Antibody mutations against a Paenibacillus DUF4358 protein

The antibody Fv studied here covers a patch of helix and neighboring loops on a DUF4358 domain-containing protein from Paenibacillus. This surface is largely polar and charged, with a tyrosine and a few small hydrophobic side chains mixed in. All structures and outcomes are computed rather than measured, so the predictions may be mistaken.

Target sequence: MYDLGTEQVEDFLVYTASSNVRADEIVVIKVKDESQIDSVKASIARRIDAQAVKFKDYRPDEYALLEKHVLKVKSHYVLFAVSADAEQIEKAFDEALK

Starting design: VH: QVQLVQSGAEVKKPGASVKVSCKASGYTSTYGAISWVRQAPGQGLEWMGVIFPDGDTSYAQKLQGRVTMTTDTSTSTAYMELRSLRSDDTAVYYCARYIEDKGLVWGQGTTVTVSS VL: DIQMTQSPSSLSASVGDRVTITCRASEDIRKAVSWYQQKPGKAPKLLIYAASKLQTGVPSRFSGSGSGTDFTLTISSLQPEDFATYYCQQRYGSDTFGQGTKLEIK

A model of the two together, with the target as the first chain:
Amino acid sequence: MYDLGTEQVEDFLVYTASSNVRADEIVVIKVKDESQIDSVKASIARRIDAQAVKFKDYRPDEYALLEKHVLKVKSHYVLFAVSADAEQIEKAFDEALK
Amino acid sequence: QVQLVQSGAEVKKPGASVKVSCKASGYTSTYGAISWVRQAPGQGLEWMGVIFPDGDTSYAQKLQGRVTMTTDTSTSTAYMELRSLRSDDTAVYYCARYIEDKGLVWGQGTTVTVSS
Amino acid sequence: DIQMTQSPSSLSASVGDRVTITCRASEDIRKAVSWYQQKPGKAPKLLIYAASKLQTGVPSRFSGSGSGTDFTLTISSLQPEDFATYYCQQRYGSDTFGQGTKLEIK
């Protein structure tokens, strides 16, 4: 799913839908070093591309949800959220990292 | 202009297997998700499953364990195999594919009759 | 699997009538509903997706609405070619269909 080694990542949380026919996904990754942020963002971009291929010609609304994703970096943390509630998730992420 | 052409009608005995093909013809983006839907005589539509471009699948719970969906990218053909056939598997089997700028395109249907 | 309960099972109407067909999901499926038209011996044809979005090439007399668990297909002025069976389908989980509504000429 994500091509990231344990040497780049200190901790992570991944939530995906229970079925592969939905695009819902929430990922929080804490990197060991801020120099790893670009590598993490590149892995997320590849995930987005893979999911786009899957949903573009299957479920247009899931594809639209994927296109409206939140990708946010703060300190050593990267948030990636595909959800109808992505704005609320982003706000919670921001509040947790004050 | 894309059409989905399915294999011809089949008559099978209970316990046998059937493999229905669905070939895209015309100009196609080579790989999209392909859904399979069946319809028993006089009955409504029943979703069977979907196969994604990466080969991942999702099957209807009722059919889990009896159905296998595959693709052959070199021939632009999708396959649906249903095993351990029963008389209530008698139906018309459709493939369907969402095609960018064309919407959802259905095959012509394949009649499978299961009788002793 | 999510169940879709469709009403009515059959309906008689005349050309020019406005008809409404409803579909109820067993759980909140947001707007993940498609509507199909099927004529005898033919494959289904997609009319509406995402509850309210009209498929390309479908006449504007077809419209869809709803969110959550309750969804509606409306045909504003029936034409002779609209006599068919109509199905809703949820697109949130395992793509289950409603049982169909047969629309017949009165």
């Amino acid at each position: 799913m994500y091509d990231l080694g344990t040497e780049q990542v200190e901790d992570f949380l991944v939530y995906t839908a229970s079925s592969n026919v939905r695009a819902d996904e929430i990922v929080v990754i804490k990197v060991k070093d801020e120099s790893q942020i670009d590598s993490v963002k590149a892995s997320i971009a590849r995930r987005i591309d893979a999911q786009a291929v899957k949903f573009k010609d299957y479920r247009p609304d899931e594809y639209a949800l994927l296109e409206k994703h939140v990708l946010k970096v703060k300190s050593h943390y990267v948030l990636f959220a595909v959800s109808a509630d992505a704005e609320q998730i982003e706000k919670a992420f921001d509040e947790a990292l004050k | 202009q894309v059409q989905l052409v399915q294999s011809g009608a089949e008559v099978k005995k209970p316990g046998a297997s059937v493999k229905v093909s669905c070939k895209a013809s015309g100009y196609t983006s080579t790989y999209g998700a392909i859904s399979w839907v069946r319809q028993a005589p006089g009955q409504g539509l029943e979703w069977m499953g979907v196969i994604f471009p990466d080969g991942d699948t999702s099957y209807a719970q009722k059919l889990q364990g009896r159905v296998t969906m595959t693709t052959d990218t070199s021939t632009s053909t999708a396959y649906m195999e249903l095993r351990s056939l029963r008389s209530d598997d008698t139906a018309v089997y459709y493939c369907a594919r969402y095609i960018e700028d064309k919407g959802l395109v259905w095959g012509q249907g394949t009649t499978v009759t299961v009788s002793s | 699997d999510i169940q879709m309960t469709q009403s009515p099972s059959s309906l008689s109407a005349s050309v020019g009538d406005r008809v409404t067909i409803t579909c109820r999901a067993s759980e909140d499926i947001r707007k993940a509903v498609s509507w199909y038209q099927q004529k005898p011996g033919k494959a289904p044809k997609l009319l509406i997706y995402a509850a309210s979005k009209l498929q390309t090439g479908v006449p504007s007399r077809f419209s869809g609405s709803g969110s959550g668990t309750d969804f509606t297909l409306t045909i504003s002025s029936l034409q002779p070619e609209d006599f068919a069976t109509y199905y809703c389908q949820q697109r949130y989980g395992s793509d289950t269909f409603g049982q169909g509504t047969k629309l017949e000429i009165k």

Numbering runs sequentially along each chain, not by an antibody convention. Initially, heavy CDR-H2 meets target Asn20, Val21, Val53, Lys54 and Tyr58, while light CDR-L3 meets target Arg22, Tyr58 and Arg59. Each variant is built on and compared with the incumbent, the best design so far.

The first variant combines heavy Ser29Ala, heavy Tyr31Phe and light Asp95Gly, and it underperforms in silico. Its position on the target cannot be modelled reliably. The two CDR-H1 residues had little or no contact, whereas light Asp95 made a hydrogen bond to target Tyr58 and a salt bridge with Arg59. Losing that carboxylate is a plausible cause, though it is not tested alone.

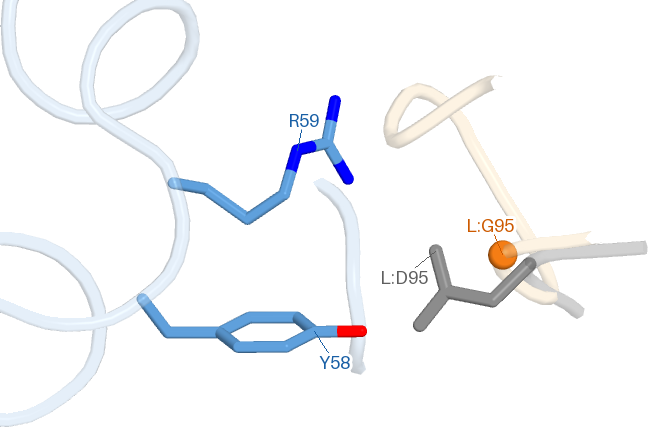
Light Asp95Gly beside target Tyr58 and Arg59, with the old side chain in gray, the new in orange and target residues in blue. These views use one predicted model apiece and draw its polar contacts as dashes; the text follows the consensus of the predictions, so the two can differ.

With heavy Asp54Gln, heavy Lys102His and light Ser94Met, computed binding goes up. None of the original residues had a steady contact. Heavy Gln54 now hydrogen-bonds to the backbone of target Ala50, light Met94 grazes target Ser19 and Val21, and heavy His102 makes no lasting contact. Light Asp95 loses its bond to target Tyr58. The credit cannot be divided, and all three mutations enter the incumbent.

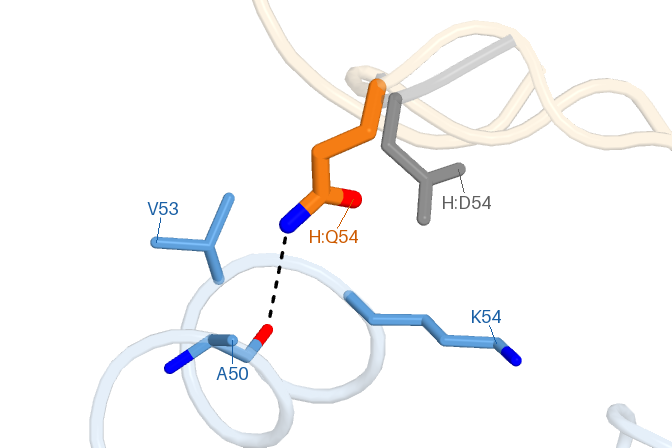
Heavy Asp54Gln with target Ala50, Val53 and Lys54.

Light Arg91Lys is predicted to be harmless, but brings no gain and is not kept. Lysine drops a hydrogen bond to the backbone of target Tyr58, yet still lies against target Arg59, despite their like charges, and bonds to it through its own backbone. Meanwhile, heavy Ser58 replaces heavy Asp56 in bonding to target Asn20. Either long, basic side chain seems to serve.

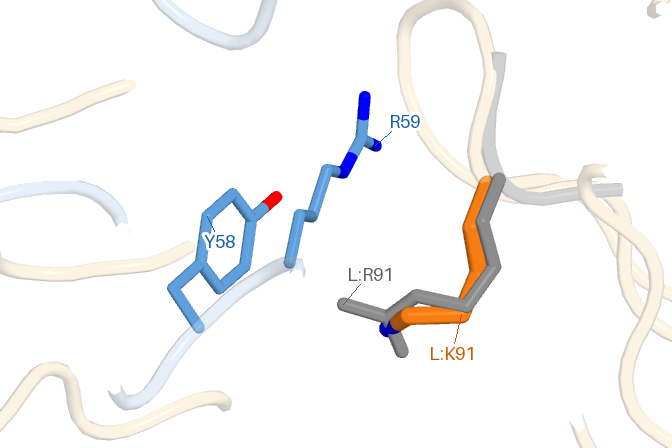
Light Arg91Lys with target Tyr58 and Arg59.

The reversion heavy Gln54Asp leaves computed binding about level, and the incumbent stays. The hydrogen bond to target Ala50 disappears, while heavy Ser58 gains one to target Asn20. This suggests that glutamine alone does not account for the earlier improvement.

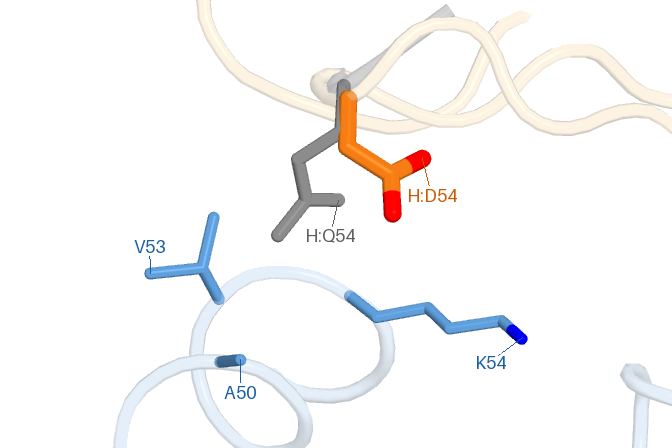
Heavy Gln54Asp with target Ala50, Val53 and Lys54.

A variant carrying heavy Phe52Gly, Pro53Gly and Thr57Val is expected to be a much weaker binder. No dependable pose emerges. In the incumbent, heavy Phe52 rests on target Lys54 and Tyr58, heavy Pro53 on target Val53, and the heavy Thr57 backbone bonds to target Asn20. Two glycines remove packing surface and probably loosen CDR-H2, but the individual effects are unknown.

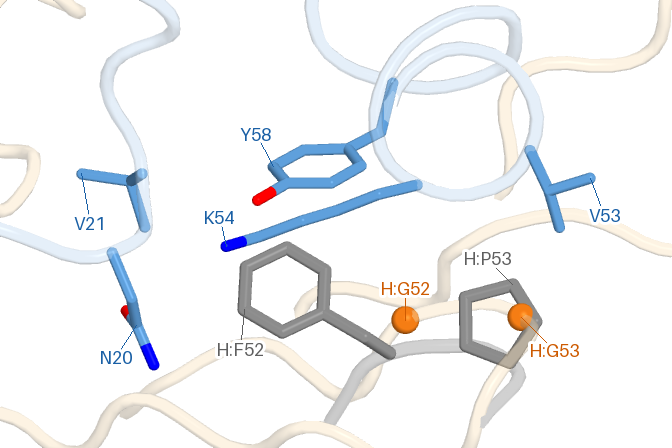
Heavy Phe52Gly and Pro53Gly with target Asn20, Val21, Val53, Lys54 and Tyr58.

Heavy Ser58Tyr is far inferior by the score. Serine only brushed target Asn20 and Val21, whereas tyrosine presses against both and against Lys54, to which it also hydrogen-bonds. However, heavy Asp56 loses its hydrogen bond to target Asn20 and its salt bridge with Lys54, and heavy Gln54 lets go of target Ala50. The ring apparently makes its contacts at the expense of more useful ones.

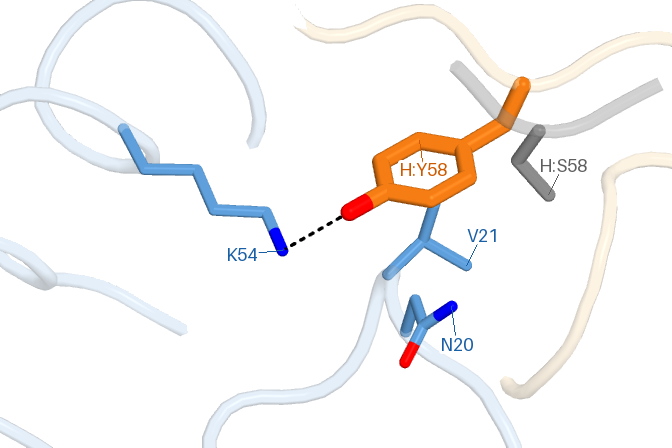
Heavy Ser58Tyr with target Asn20, Val21 and Lys54.

On its own, heavy Phe52Gln sends computed binding sharply down and leaves the pose uncertain. A flexible, polar amide is probably a poor substitute for a flat ring against target Tyr58 and the hydrocarbon stem of Lys54.

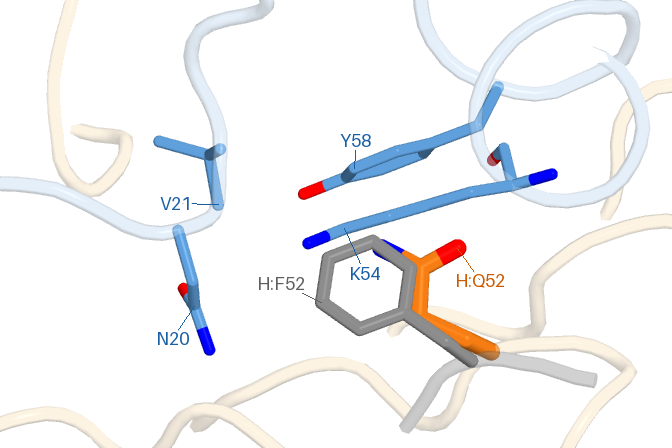
Heavy Phe52Gln with target Asn20, Val21, Lys54 and Tyr58.

Heavy Phe52Ile is predicted to be very harmful too, again without a reliable pose. Isoleucine is hydrophobic but shorter and branched, so the packing on target Lys54 and Tyr58 seems to depend on shape as well as oiliness.

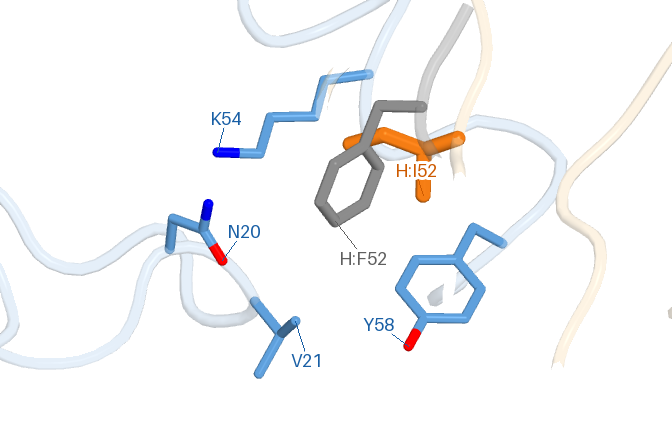
Heavy Phe52Ile with target Asn20, Val21, Lys54 and Tyr58.

Together, heavy Tyr98Asn, light Tyr92Thr and light Met94Ile underperform badly in silico. The model finds no convincing placement. Heavy Tyr98 had covered target Asp57, while light Tyr92 lay on target Arg22 and made a backbone hydrogen bond to Arg59. Removing two rings plausibly matters more than altering the faint contacts of light Met94, although this variant cannot separate them.

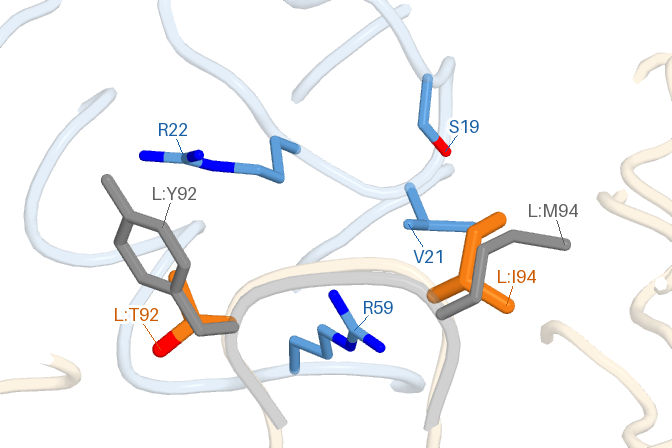
Light Tyr92Thr and Met94Ile with target Ser19, Val21, Arg22 and Arg59.

With heavy Asp56Glu, the antibody is expected to be a stronger binder. Glutamate preserves the hydrogen bond to target Asn20 and the salt bridge with Lys54, and adds packing against Asn20. Heavy Ser58 also gains a hydrogen bond to that asparagine. The extra methylene probably lets the same charge sit more snugly, and this variant becomes the incumbent.

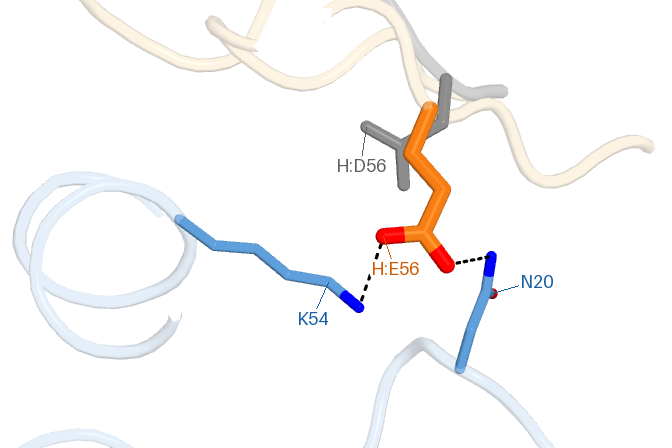
Heavy Asp56Glu with target Asn20 and Lys54.

Computed binding falls steeply with heavy Phe52Met, heavy Tyr98Val and light Gly93Asp. Both heavy replacements retain their target partners, but without aromatic rings. Light Asp93 trades a backbone hydrogen bond to target Arg59 for a bond to Ser19 and contact with Arg22. Heavy His102 reaches target Pro60, yet heavy Pro53, light Arg91 and light Met94 lose their packing on target Val53, Arg59 and Val21, respectively. The fit seems broadly disturbed, with no single mutation identifiable as the cause.

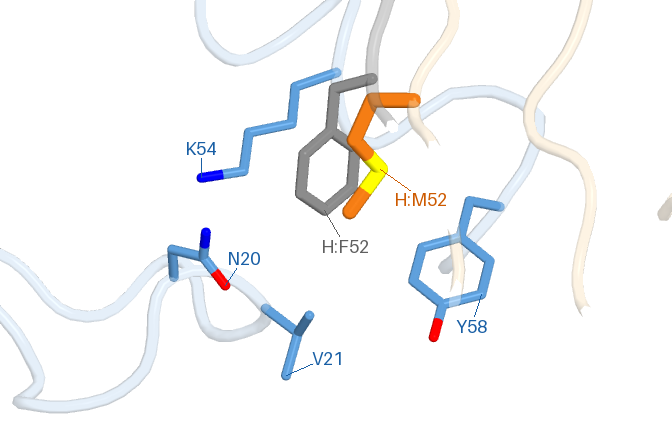
Heavy Phe52Met with target Asn20, Val21, Lys54 and Tyr58.

The combination of heavy Ala33Trp, heavy Val50Leu and light Gly93Phe is predicted to be severely harmful. Its pose is unresolved. All three mutations enlarge residues already touching the target: the heavy pair at target Tyr58, and the glycine through its backbone at target Arg59. Crowding is a likely explanation.

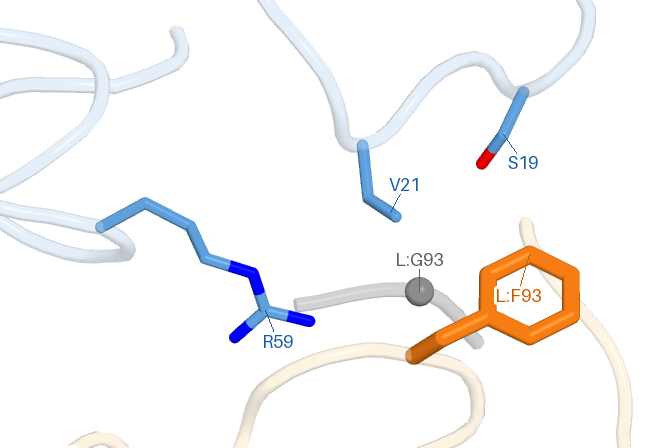
Light Gly93Phe with target Ser19, Val21 and Arg59.

Taken alone, heavy Val50Leu is inferior by the score, though less drastically. Leucine still meets target Tyr58, and heavy Phe52 gains contact with target Asn20 and Val21, while light Met94 loses its packing on Val21. Even one extra carbon appears to shift a close fit unfavorably.

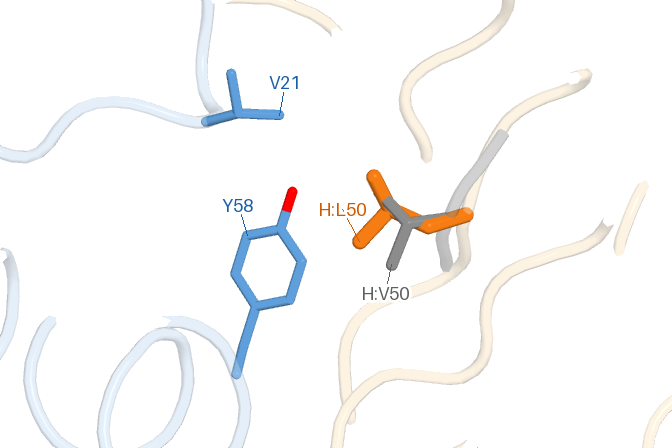
Heavy Val50Leu with target Val21 and Tyr58.

Heavy Glu56Ala is expected to give a weaker binder. Alanine scarcely reaches target Asn20, forfeiting the hydrogen bond and packing there as well as the salt bridge with target Lys54. The comparison of alanine, aspartate and glutamate suggests that both charge and reach count.

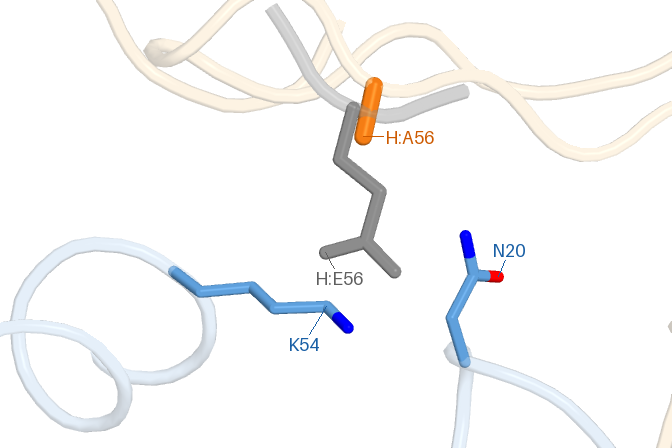
Heavy Glu56Ala with target Asn20 and Lys54.

For heavy Phe52Tyr, computed binding goes down. The ring still sits on target Lys54 and Tyr58, so the contacts do not explain the decline. The added hydroxyl may be awkward to accommodate, although tyrosine fares less poorly than glutamine or isoleucine did.

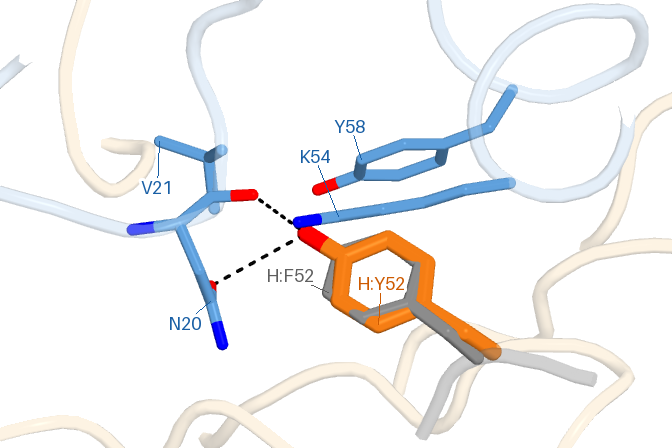
Heavy Phe52Tyr with target Asn20, Val21, Lys54 and Tyr58.

Heavy Ser29Phe outperforms the incumbent in silico and is kept. Neither side chain has a steady target contact at this CDR-H1 position. Elsewhere, heavy Tyr98 gains packing on target Tyr58 and heavy His102 on target Pro60, while light Met94 loses its packing on target Val21. The effect is presumably indirect, perhaps through support of the heavy loops.

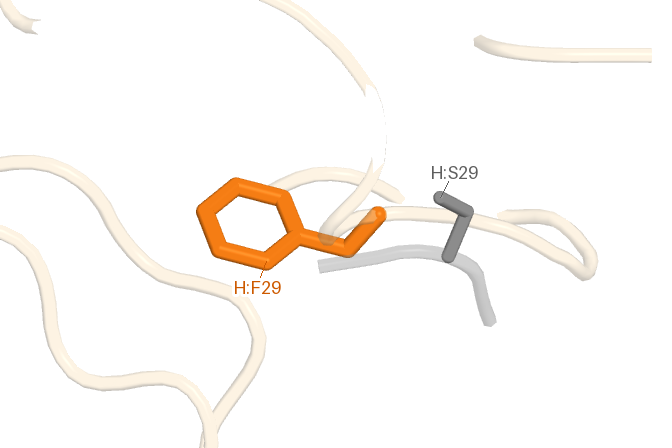
Heavy Ser29Phe, with no target residue near enough to be drawn.

This last incumbent is the best design overall, carrying heavy Ser29Phe, Asp54Gln, Asp56Glu and Lys102His, plus light Ser94Met. It is expected to be a much stronger binder than the start, although confidence in its modelled interface is only moderate.

Final design: VH: QVQLVQSGAEVKKPGASVKVSCKASGYTFTYGAISWVRQAPGQGLEWMGVIFPQGETSYAQKLQGRVTMTTDTSTSTAYMELRSLRSDDTAVYYCARYIEDHGLVWGQGTTVTVSS VL: DIQMTQSPSSLSASVGDRVTITCRASEDIRKAVSWYQQKPGKAPKLLIYAASKLQTGVPSRFSGSGSGTDFTLTISSLQPEDFATYYCQQRYGMDTFGQGTKLEIK

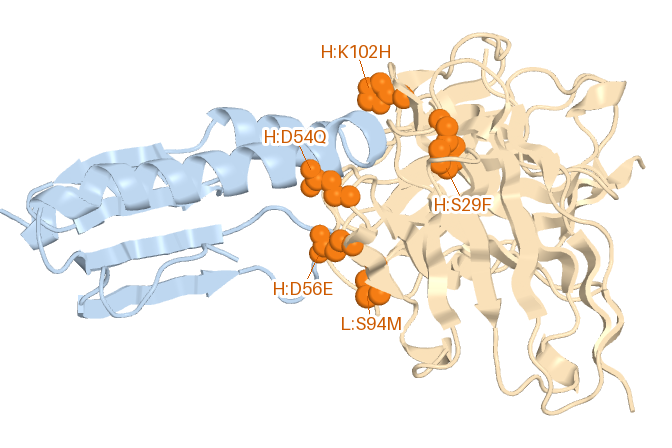
The final complex, with the target in pale blue, the binder in pale orange and side chains that differ from the start as orange spheres.

The predictions favor a close hydrophobic fit around target Tyr58, supplied by a small heavy Ala33, a compact heavy Val50 and the unsubstituted ring of heavy Phe52. At target Asn20 and Lys54, they favor a long acidic side chain at heavy 56 beside a small serine at heavy 58. Phenylalanine is preferred to serine at heavy 29, away from the target, while heavy 54 and light 91 tolerate the alternatives tried.

Evidence from combined mutations more tentatively supports keeping heavy Pro53 on target Val53, heavy Tyr98 on target Asp57 and Tyr58, light Tyr92 on target Arg22, and light Gly93 and Asp95 at target Arg59. The changes to avoid, by these predictions, are replacing heavy Phe52, removing the acid at heavy 56, and adding bulk at heavy 50 or 58, even when it creates new contacts.